# Designing a minibinder for a DUF433 domain-containing protein

The target is a DUF433 domain-containing protein from Pseudomonadota.

Target sequence: MAGTRTRNALAYHAARDAHLVADDDILGGTPVIRGTRLTVYSVLGRLEGGDTVADLVEDYPNIPEAAFLAASTYAKTHPLRGRPSGRPWVQDAPVRH

Starting binder, the first reference: MDPVERALVGELEFYRRRGFTDYAEYVEQLLRIYRRLAAEGKKGPYQVEDDAYDELDRYLANQ

Modelled complex:
Amino acid sequence: MAGTRTRNALAYHAARDAHLVADDDILGGTPVIRGTRLTVYSVLGRLEGGDTVADLVEDYPNIPEAAFLAASTYAKTHPLRGRPSGRPWVQDAPVRH
Amino acid sequence: MDPVERALVGELEFYRRRGFTDYAEYVEQLLRIYRRLAAEGKKGPYQVEDDAYDELDRYLANQ
Repeated sequence: MAGTRTRNALAYHAARDAHLVADDDILGGTPVIRGTRLTVYSVLGRLEGGDTVADLVEDYPNIPEAAFLAASTYAKTHPLRGRPSGRPWVQDAPVRH
Repeated sequence: MDPVERALVGELEFYRRRGFTDYAEYVEQLLRIYRRLAAEGKKGPYQVEDDAYDELDRYLANQ
């Protein structure tokens, strides 16, 4: 039944849109979970290291599980490209507005 | 280990696992500053995180 793949894609898109933000003025445009400095790569790095989504929820109890799942999926589908440029990303200062 | 330190370690390991050495070095510097400030015991981990980013930004601006 194709519904499981379709439902998973719809759930990811909804959670990504609700919980992930990227702002060129913040962390060089690296996607983070809204309201935090927690990057999608930090989330995937912890999961690859053996932590569970439950461990993430325990650390950030105001962030729903769906946000961590969306971050993990994003990081897997948007890998850093090519050789590193030799420059780390730069955290942007808040723009006055 | 507090949540911010776990987050920084996770990101560091992400970059190390993939050979992104300069990105890993940035996070190592940030983690070193975070641990020093956290050891002062004066602020919560998220406030310490903000201070650590500010200090690293100032350090890099002076390079």

All structures and effects on binding here are computed, not measured, and reflect how a structure prediction model judges the interface.

## The first helix and the loop after it

Trial 1 swaps the binder's alanine 7 to glutamate and phenylalanine 20 to lysine. The variant is predicted to bind far worse. In the reference, Ala7 in the first helix makes a backbone hydrogen bond with target Ser42, and Phe20 in the following loop rests against target Leu80 and Pro84. Both swaps put charge where a nonpolar side chain was. The variant cannot be placed reliably on the target, so its new contacts are unknown.

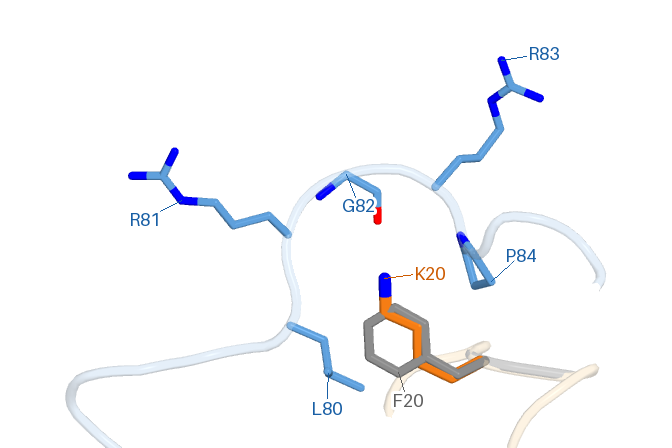
Phenylalanine 20 (gray) to lysine (orange), overlaid on the reference pose, with target Leu80 through Pro84 in blue. Each close-up shows one of several predicted models, with close polar atoms joined by dashes; only those that persist from model to model count as bonds in the text.

Trial 2 changes phenylalanine 14 to histidine and phenylalanine 20 to tyrosine, and computed binding drops sharply. The binder's Phe14 lies against Tyr41, Leu44 and Gly45 on a target helix. Both replacements keep a ring but add polarity, which may be costly at these largely nonpolar patches. No dependable pose shows which swap matters more.

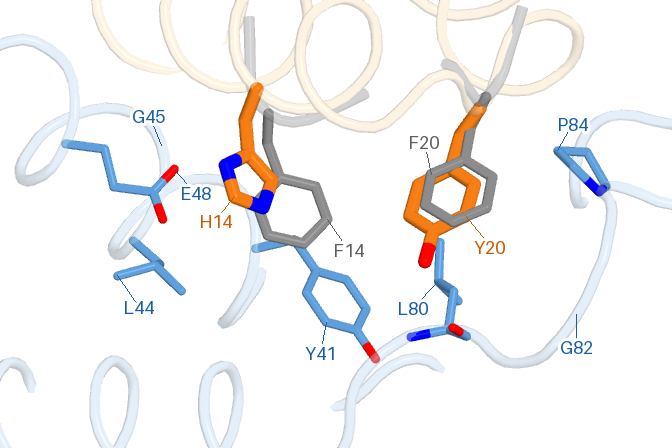
Phenylalanine 14 to histidine and phenylalanine 20 to tyrosine, with target Tyr41, Leu44, Leu80 and Pro84.

Trial 3, arginine 6 to threonine with glycine 19 to serine, ranks far lower than the reference. The binder's Arg6 forms a salt bridge with target Asp59, despite lying against the like-charged target Arg46, while its loop residue Gly19 only grazes target Pro84. The new arrangement is uncertain, but a short, neutral threonine cannot keep that salt bridge.

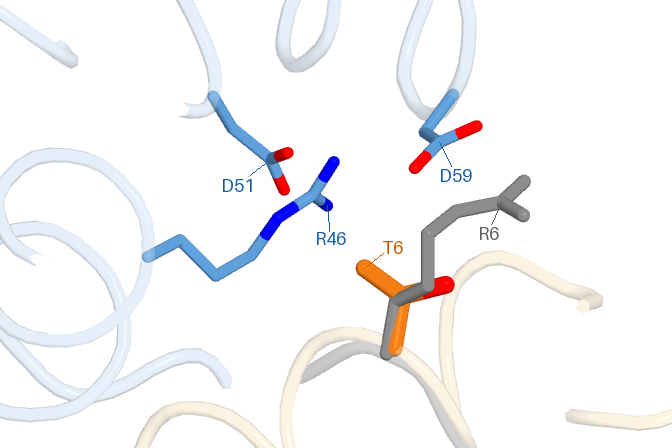
Arginine 6 to threonine, with target Arg46, Asp51 and Asp59.

Trial 4 turns proline 3 to asparagine and alanine 7 to tryptophan. It scores far below the reference and has no reliable pose. Near the start of the binder's first helix, Pro3 sits against target Asp59 and Tyr60, with a backbone hydrogen bond to the latter. Losing its ring may loosen that fit, and tryptophan may be too bulky beside target Ser42.

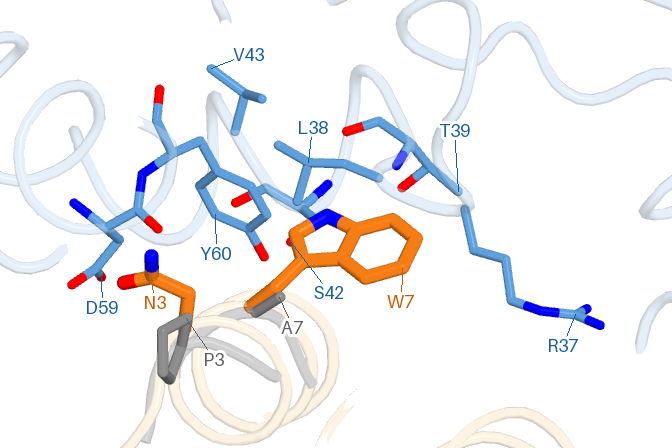
Proline 3 to asparagine and alanine 7 to tryptophan, with target Ser42, Asp59 and Tyr60.

## Charged and nonpolar contacts across the helices

Trial 5 swaps aspartate 22 to phenylalanine and glutamate 49 to proline, and predicted binding is much worse. Asp22, in the binder's second helix, hydrogen bonds to the backbone of target Gly86 and Arg87. Glu49, in its third helix, leans on target Arg37. Phenylalanine's side chain cannot make those hydrogen bonds, and proline tends to break helices, so either could explain why no clear pose emerges.

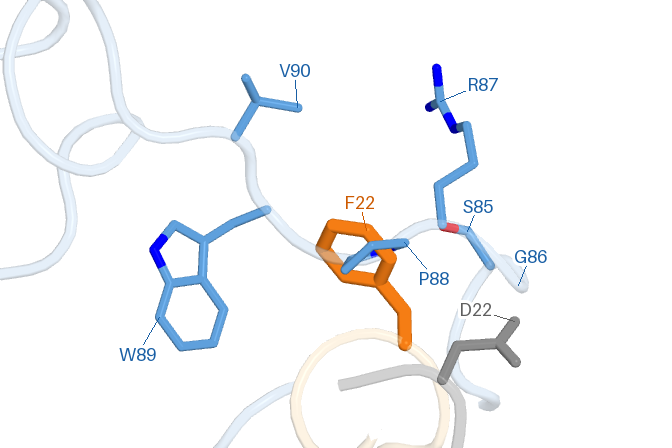
Aspartate 22 to phenylalanine, with target Ser85 through Val90.

In trial 6, arginine 17 to glutamine and glycine 19 to valine send computed binding far down. The binder's Arg17 pairs with target Glu48 in a salt bridge that neutral glutamine cannot reproduce. Valine also allows fewer backbone shapes than glycine and might strain the loop. Both ideas are inferences, since the variant's placement is uncertain.

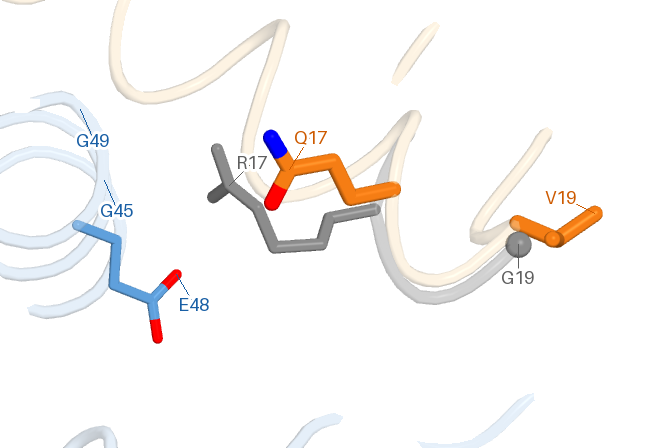
Arginine 17 to glutamine and glycine 19 to valine, with target Gly45, Glu48 and Gly49.

Trial 7 combines alanine 7 to isoleucine with aspartate 50 to glutamate and ranks much lower, without a settled pose. The binder's Asp50 makes a salt bridge from the third helix to target Arg37. Glutamate keeps the charge but carries it farther out, while isoleucine adds branched bulk near target Ser42. Poor fit is plausible at either site.

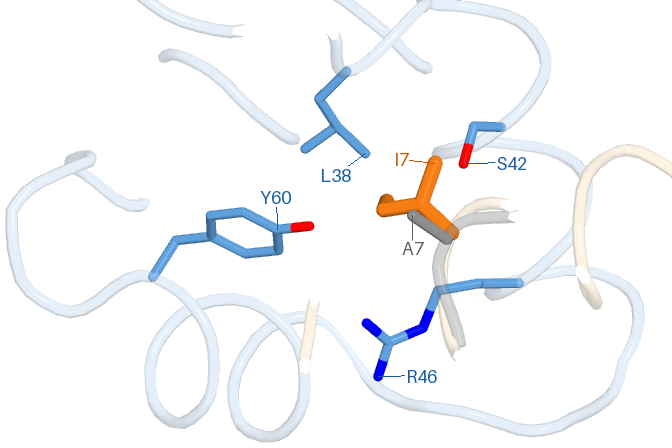
Alanine 7 to isoleucine, with target Leu38, Ser42, Arg46 and Tyr60.

Trial 8 changes glutamate 49 to isoleucine and aspartate 57 to glutamine. This variant is predicted to bind far worse. Farther along the binder's third helix, Asp57 only brushes target Gln91, so suspicion falls more naturally on losing the acid beside target Arg37. The new contacts are unresolved, however, and both swaps remove negative charge facing an arginine-rich site.

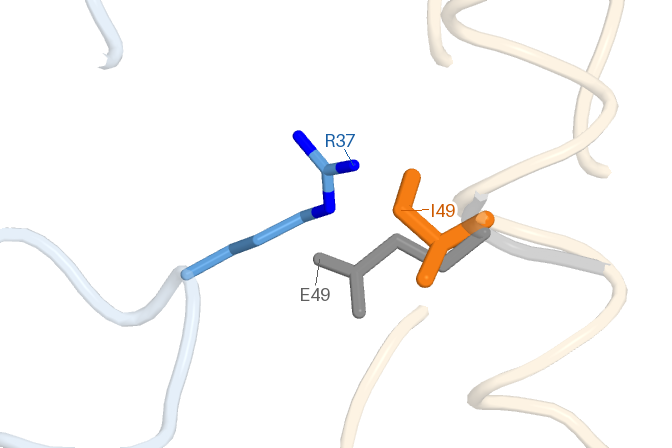
Glutamate 49 to isoleucine, with target Arg37.

Trial 9 pairs phenylalanine 20 to lysine with glutamate 49 to isoleucine and scores far below the reference. No trustworthy pose results. In the old arrangement, the swaps would bring a charge to the target's nonpolar Leu80 and a hydrocarbon to its charged Arg37, a likely mismatch in each place.

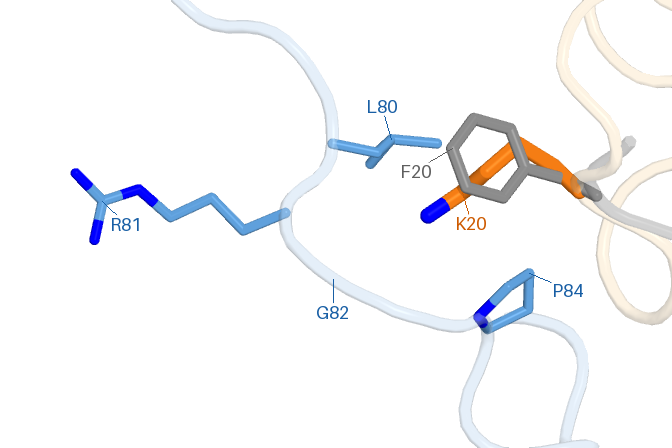
Phenylalanine 20 to lysine, with target Leu80, Arg81, Gly82 and Pro84.

Trial 10 swaps arginine 6 to aspartate and tyrosine 46 to aspartate. Computed binding falls steeply, and the pose is undetermined. Reversing the charge at binder position 6 could turn attraction to target Asp59 into repulsion. The other swap removes the ring that the binder's third helix rests against target Tyr60 and adds another acid in the same neighborhood.

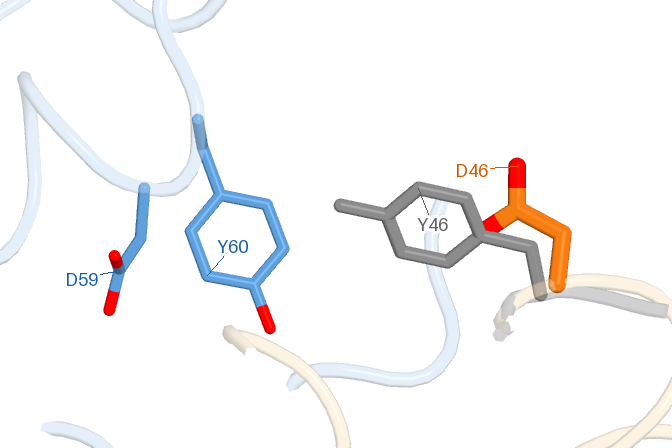
Tyrosine 46 to aspartate, with target Asp59 and Tyr60.

Trial 11, aspartate 22 to histidine with glutamate 49 to leucine, ranks far lower. Leucine suits a helix, so helix breaking is a less likely explanation than it is with proline. The variant has no dependable placement, but it may miss the acids that meet the target's Gly86 and Arg87 backbone and its Arg37.

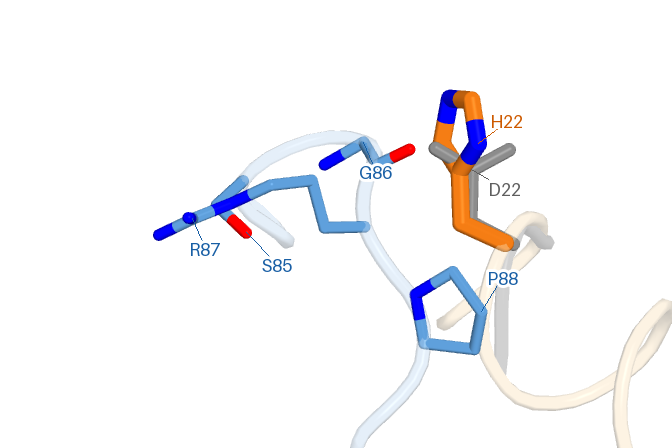
Aspartate 22 to histidine, with target Ser85 through Pro88.

Trial 12 turns alanine 7 to glutamine and phenylalanine 14 to leucine, and the result is predicted to bind much worse. Leucine stays nonpolar but lacks the flat face that the binder's Phe14 offers target Tyr41 and Leu44. Glutamine may crowd target Ser42. With the pose in doubt, neither explanation can be checked.

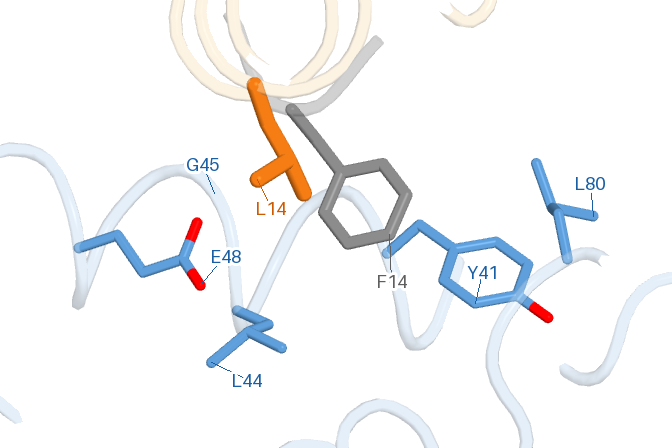
Phenylalanine 14 to leucine, with target Tyr41, Leu44 and Gly45.

## The target's Leu80 loop, Tyr60 and Arg37

Trial 13 swaps phenylalanine 20 to leucine and tyrosine 46 to methionine. The variant is predicted to bind better and becomes the reference, carrying both swaps forward. The binder's Leu20 still meets target Leu80 but gives up Pro84, and its Met46 only skims target Tyr60, where tyrosine made fuller contact. Binder Asp22 also loses its hydrogen bond to the backbone of target Gly86. These thinner contacts do not explain the gain, and neither swap can be credited alone.

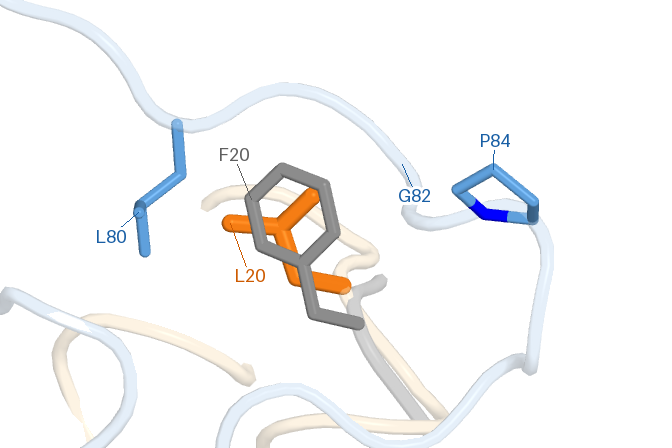
Phenylalanine 20 to leucine, with target Leu80, Gly82 and Pro84.

Trial 14 changes tyrosine 23 to tryptophan and tyrosine 26 to leucine, and scores far below the new reference. In that reference's second helix, Tyr23 touches target Leu80 and Trp89 and hydrogen bonds to the backbone of target Arg81, while binder Tyr26 also lies against target Trp89. Tryptophan is larger and lacks the hydroxyl, and leucine gives up a ring. Either might disturb the fit, though no reliable pose shows how.

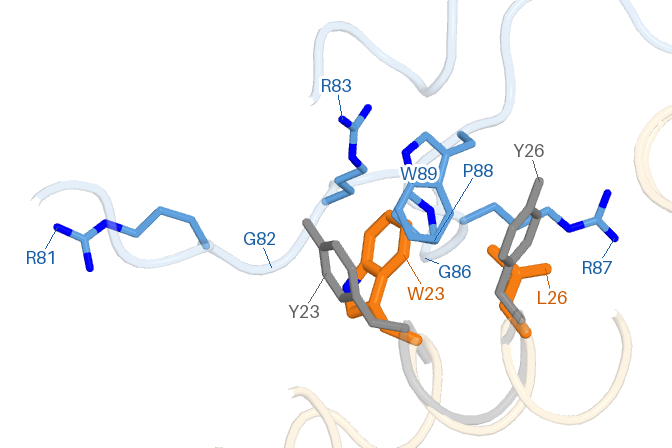
Tyrosine 23 to tryptophan and tyrosine 26 to leucine, with target Arg81, Pro88 and Trp89.

With methionine 46 to tyrosine and glutamate 49 to leucine, trial 15 ranks much lower. The first swap restores the residue that lay against target Tyr60 in the starting design. Because that design has a defined pose and this variant does not, losing the glutamate beside target Arg37 seems the likelier cause.

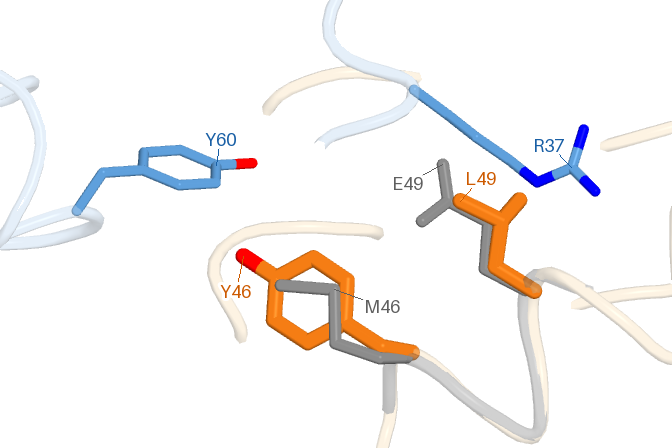
Methionine 46 to tyrosine and glutamate 49 to leucine, with target Arg37 and Tyr60.

Trial 16 swaps glutamate 49 to isoleucine and asparagine 62 to aspartate. Computed binding goes far down, leaving the placement unclear. Asn62, near the binder's end, has no lasting contact with the target. That points again toward the contact between binder Glu49 and target Arg37, although an indirect effect of the other swap remains possible.

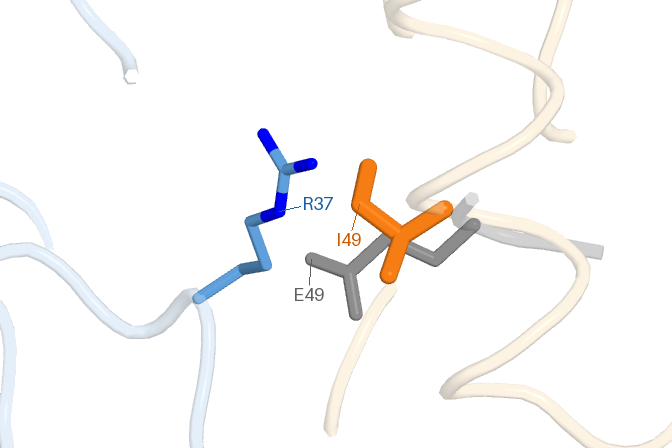
Glutamate 49 to isoleucine, with target Arg37.

## The target's Tyr41 helix and the neighboring loops

Trial 17 changes phenylalanine 14 to tyrosine and tyrosine 26 to arginine. Computed binding goes up, and both swaps join the reference. The binder's Tyr14 keeps a ring against target Tyr41 and Leu44 and trades contact with target Gly45 for Leu80. Its Arg26 leaves target Trp89, lies against target Pro84 and hydrogen bonds to the backbone of target Gly86. Meanwhile, binder Arg17 loses a hydrogen bond to the backbone of target Gly45.

Tyrosine may help by spanning the target's helix and loop, and arginine's long, hydrogen-donating side chain suits exposed backbone carbonyls. The gain belongs to the pair, since neither is tested alone.

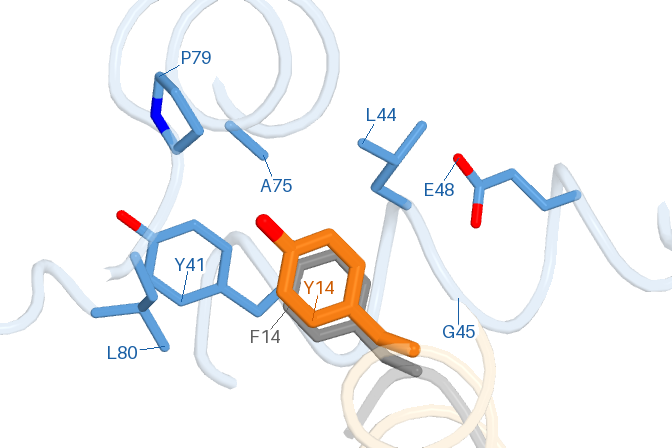
Phenylalanine 14 to tyrosine, with target Tyr41, Leu44, Gly45 and Leu80.

Trial 18, arginine 6 to tryptophan with aspartate 50 to glutamine, scores far below this reference. The original binder residues form salt bridges with target Asp59 and Arg37, respectively. Neutral replacements can keep neither, which may be why no convincing pose is found.

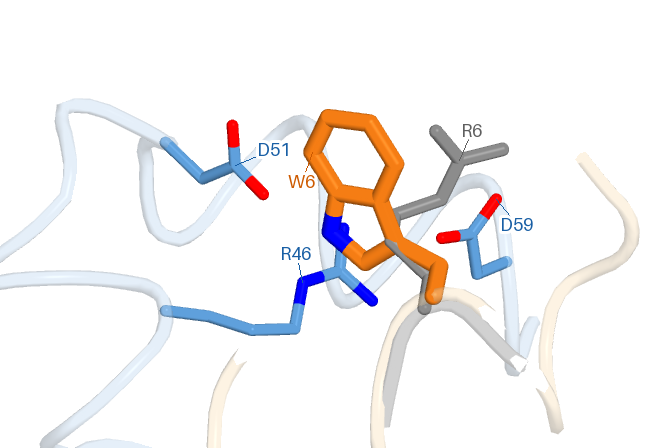
Arginine 6 to tryptophan, with target Arg46, Asp51 and Asp59.

Trial 19 turns alanine 7 to phenylalanine and leucine 20 to phenylalanine, and is predicted to bind far worse. The reference's Leu20 touches target Leu80 and Arg81, while the variant's contacts are uncertain. The starting design accommodates phenylalanine at position 20, so crowding near target Ser42 by the new ring at binder position 7 is the more plausible reading.

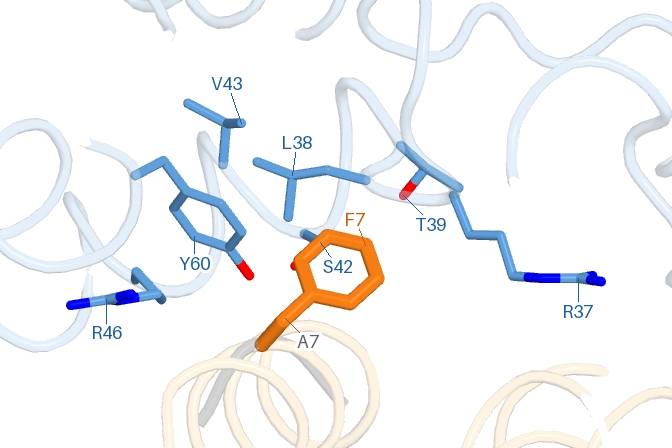
Alanine 7 to phenylalanine, with target Leu38, Ser42, Arg46 and Tyr60.

## The whole interface

The best design overall comes from trial 17. It ranks higher than the start, has a confidently predicted interface, and carries phenylalanine 14 to tyrosine, phenylalanine 20 to leucine, tyrosine 26 to arginine and tyrosine 46 to methionine.

Final binder: MDPVERALVGELEYYRRRGLTDYAERVEQLLRIYRRLAAEGKKGPMQVEDDAYDELDRYLANQ

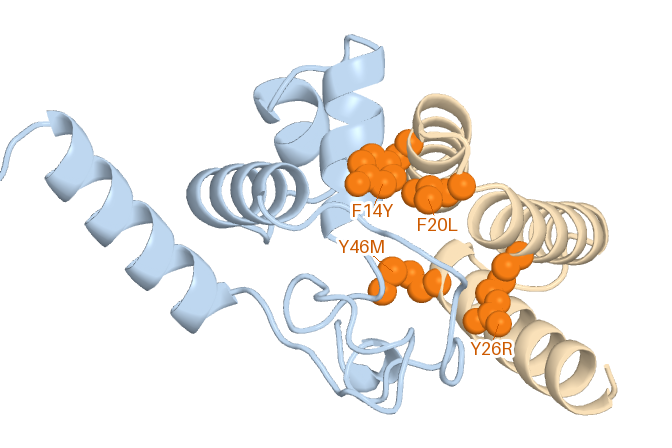
The final complex, with the target in pale blue, the binder in pale orange and side chains that differ from the start as orange spheres.

The predictions favor a nonpolar center around target Leu80, supplied by binder Tyr14, Tyr15, Leu20 and Tyr23. Binder position 14 appears to want a six-membered aromatic ring against target Tyr41 and Leu44. Leucine at 20 is favored together with methionine at 46, and tyrosine at 14 together with an arginine at 26 that reaches the target's loop backbone. At the edges, binder Pro3 meets target Tyr60, and binder Tyr53, Leu56 and Leu60 gather around target Pro88.

Around this center, the predictions favor complementary charges. The binder's Arg6 pairs with target Asp59, and its Arg17 and Arg18 with target Glu48. Its acids face target arginines: Glu49 and Asp50 at Arg37, Asp22 at Arg83, and Asp57 at Arg87. Binder Glu11 adds a hydrogen bond to target Thr39.

Because every swap comes with a partner, the clearest warnings are those that recur. The predictions favor keeping binder position 7 as small as alanine, with arginine at 6, glycine at 19, aspartate at 22 and 50, and glutamate at 49. They argue against bulk beside target Ser42, lysine beside target Leu80, and nonpolar replacements for the glutamate beside target Arg37.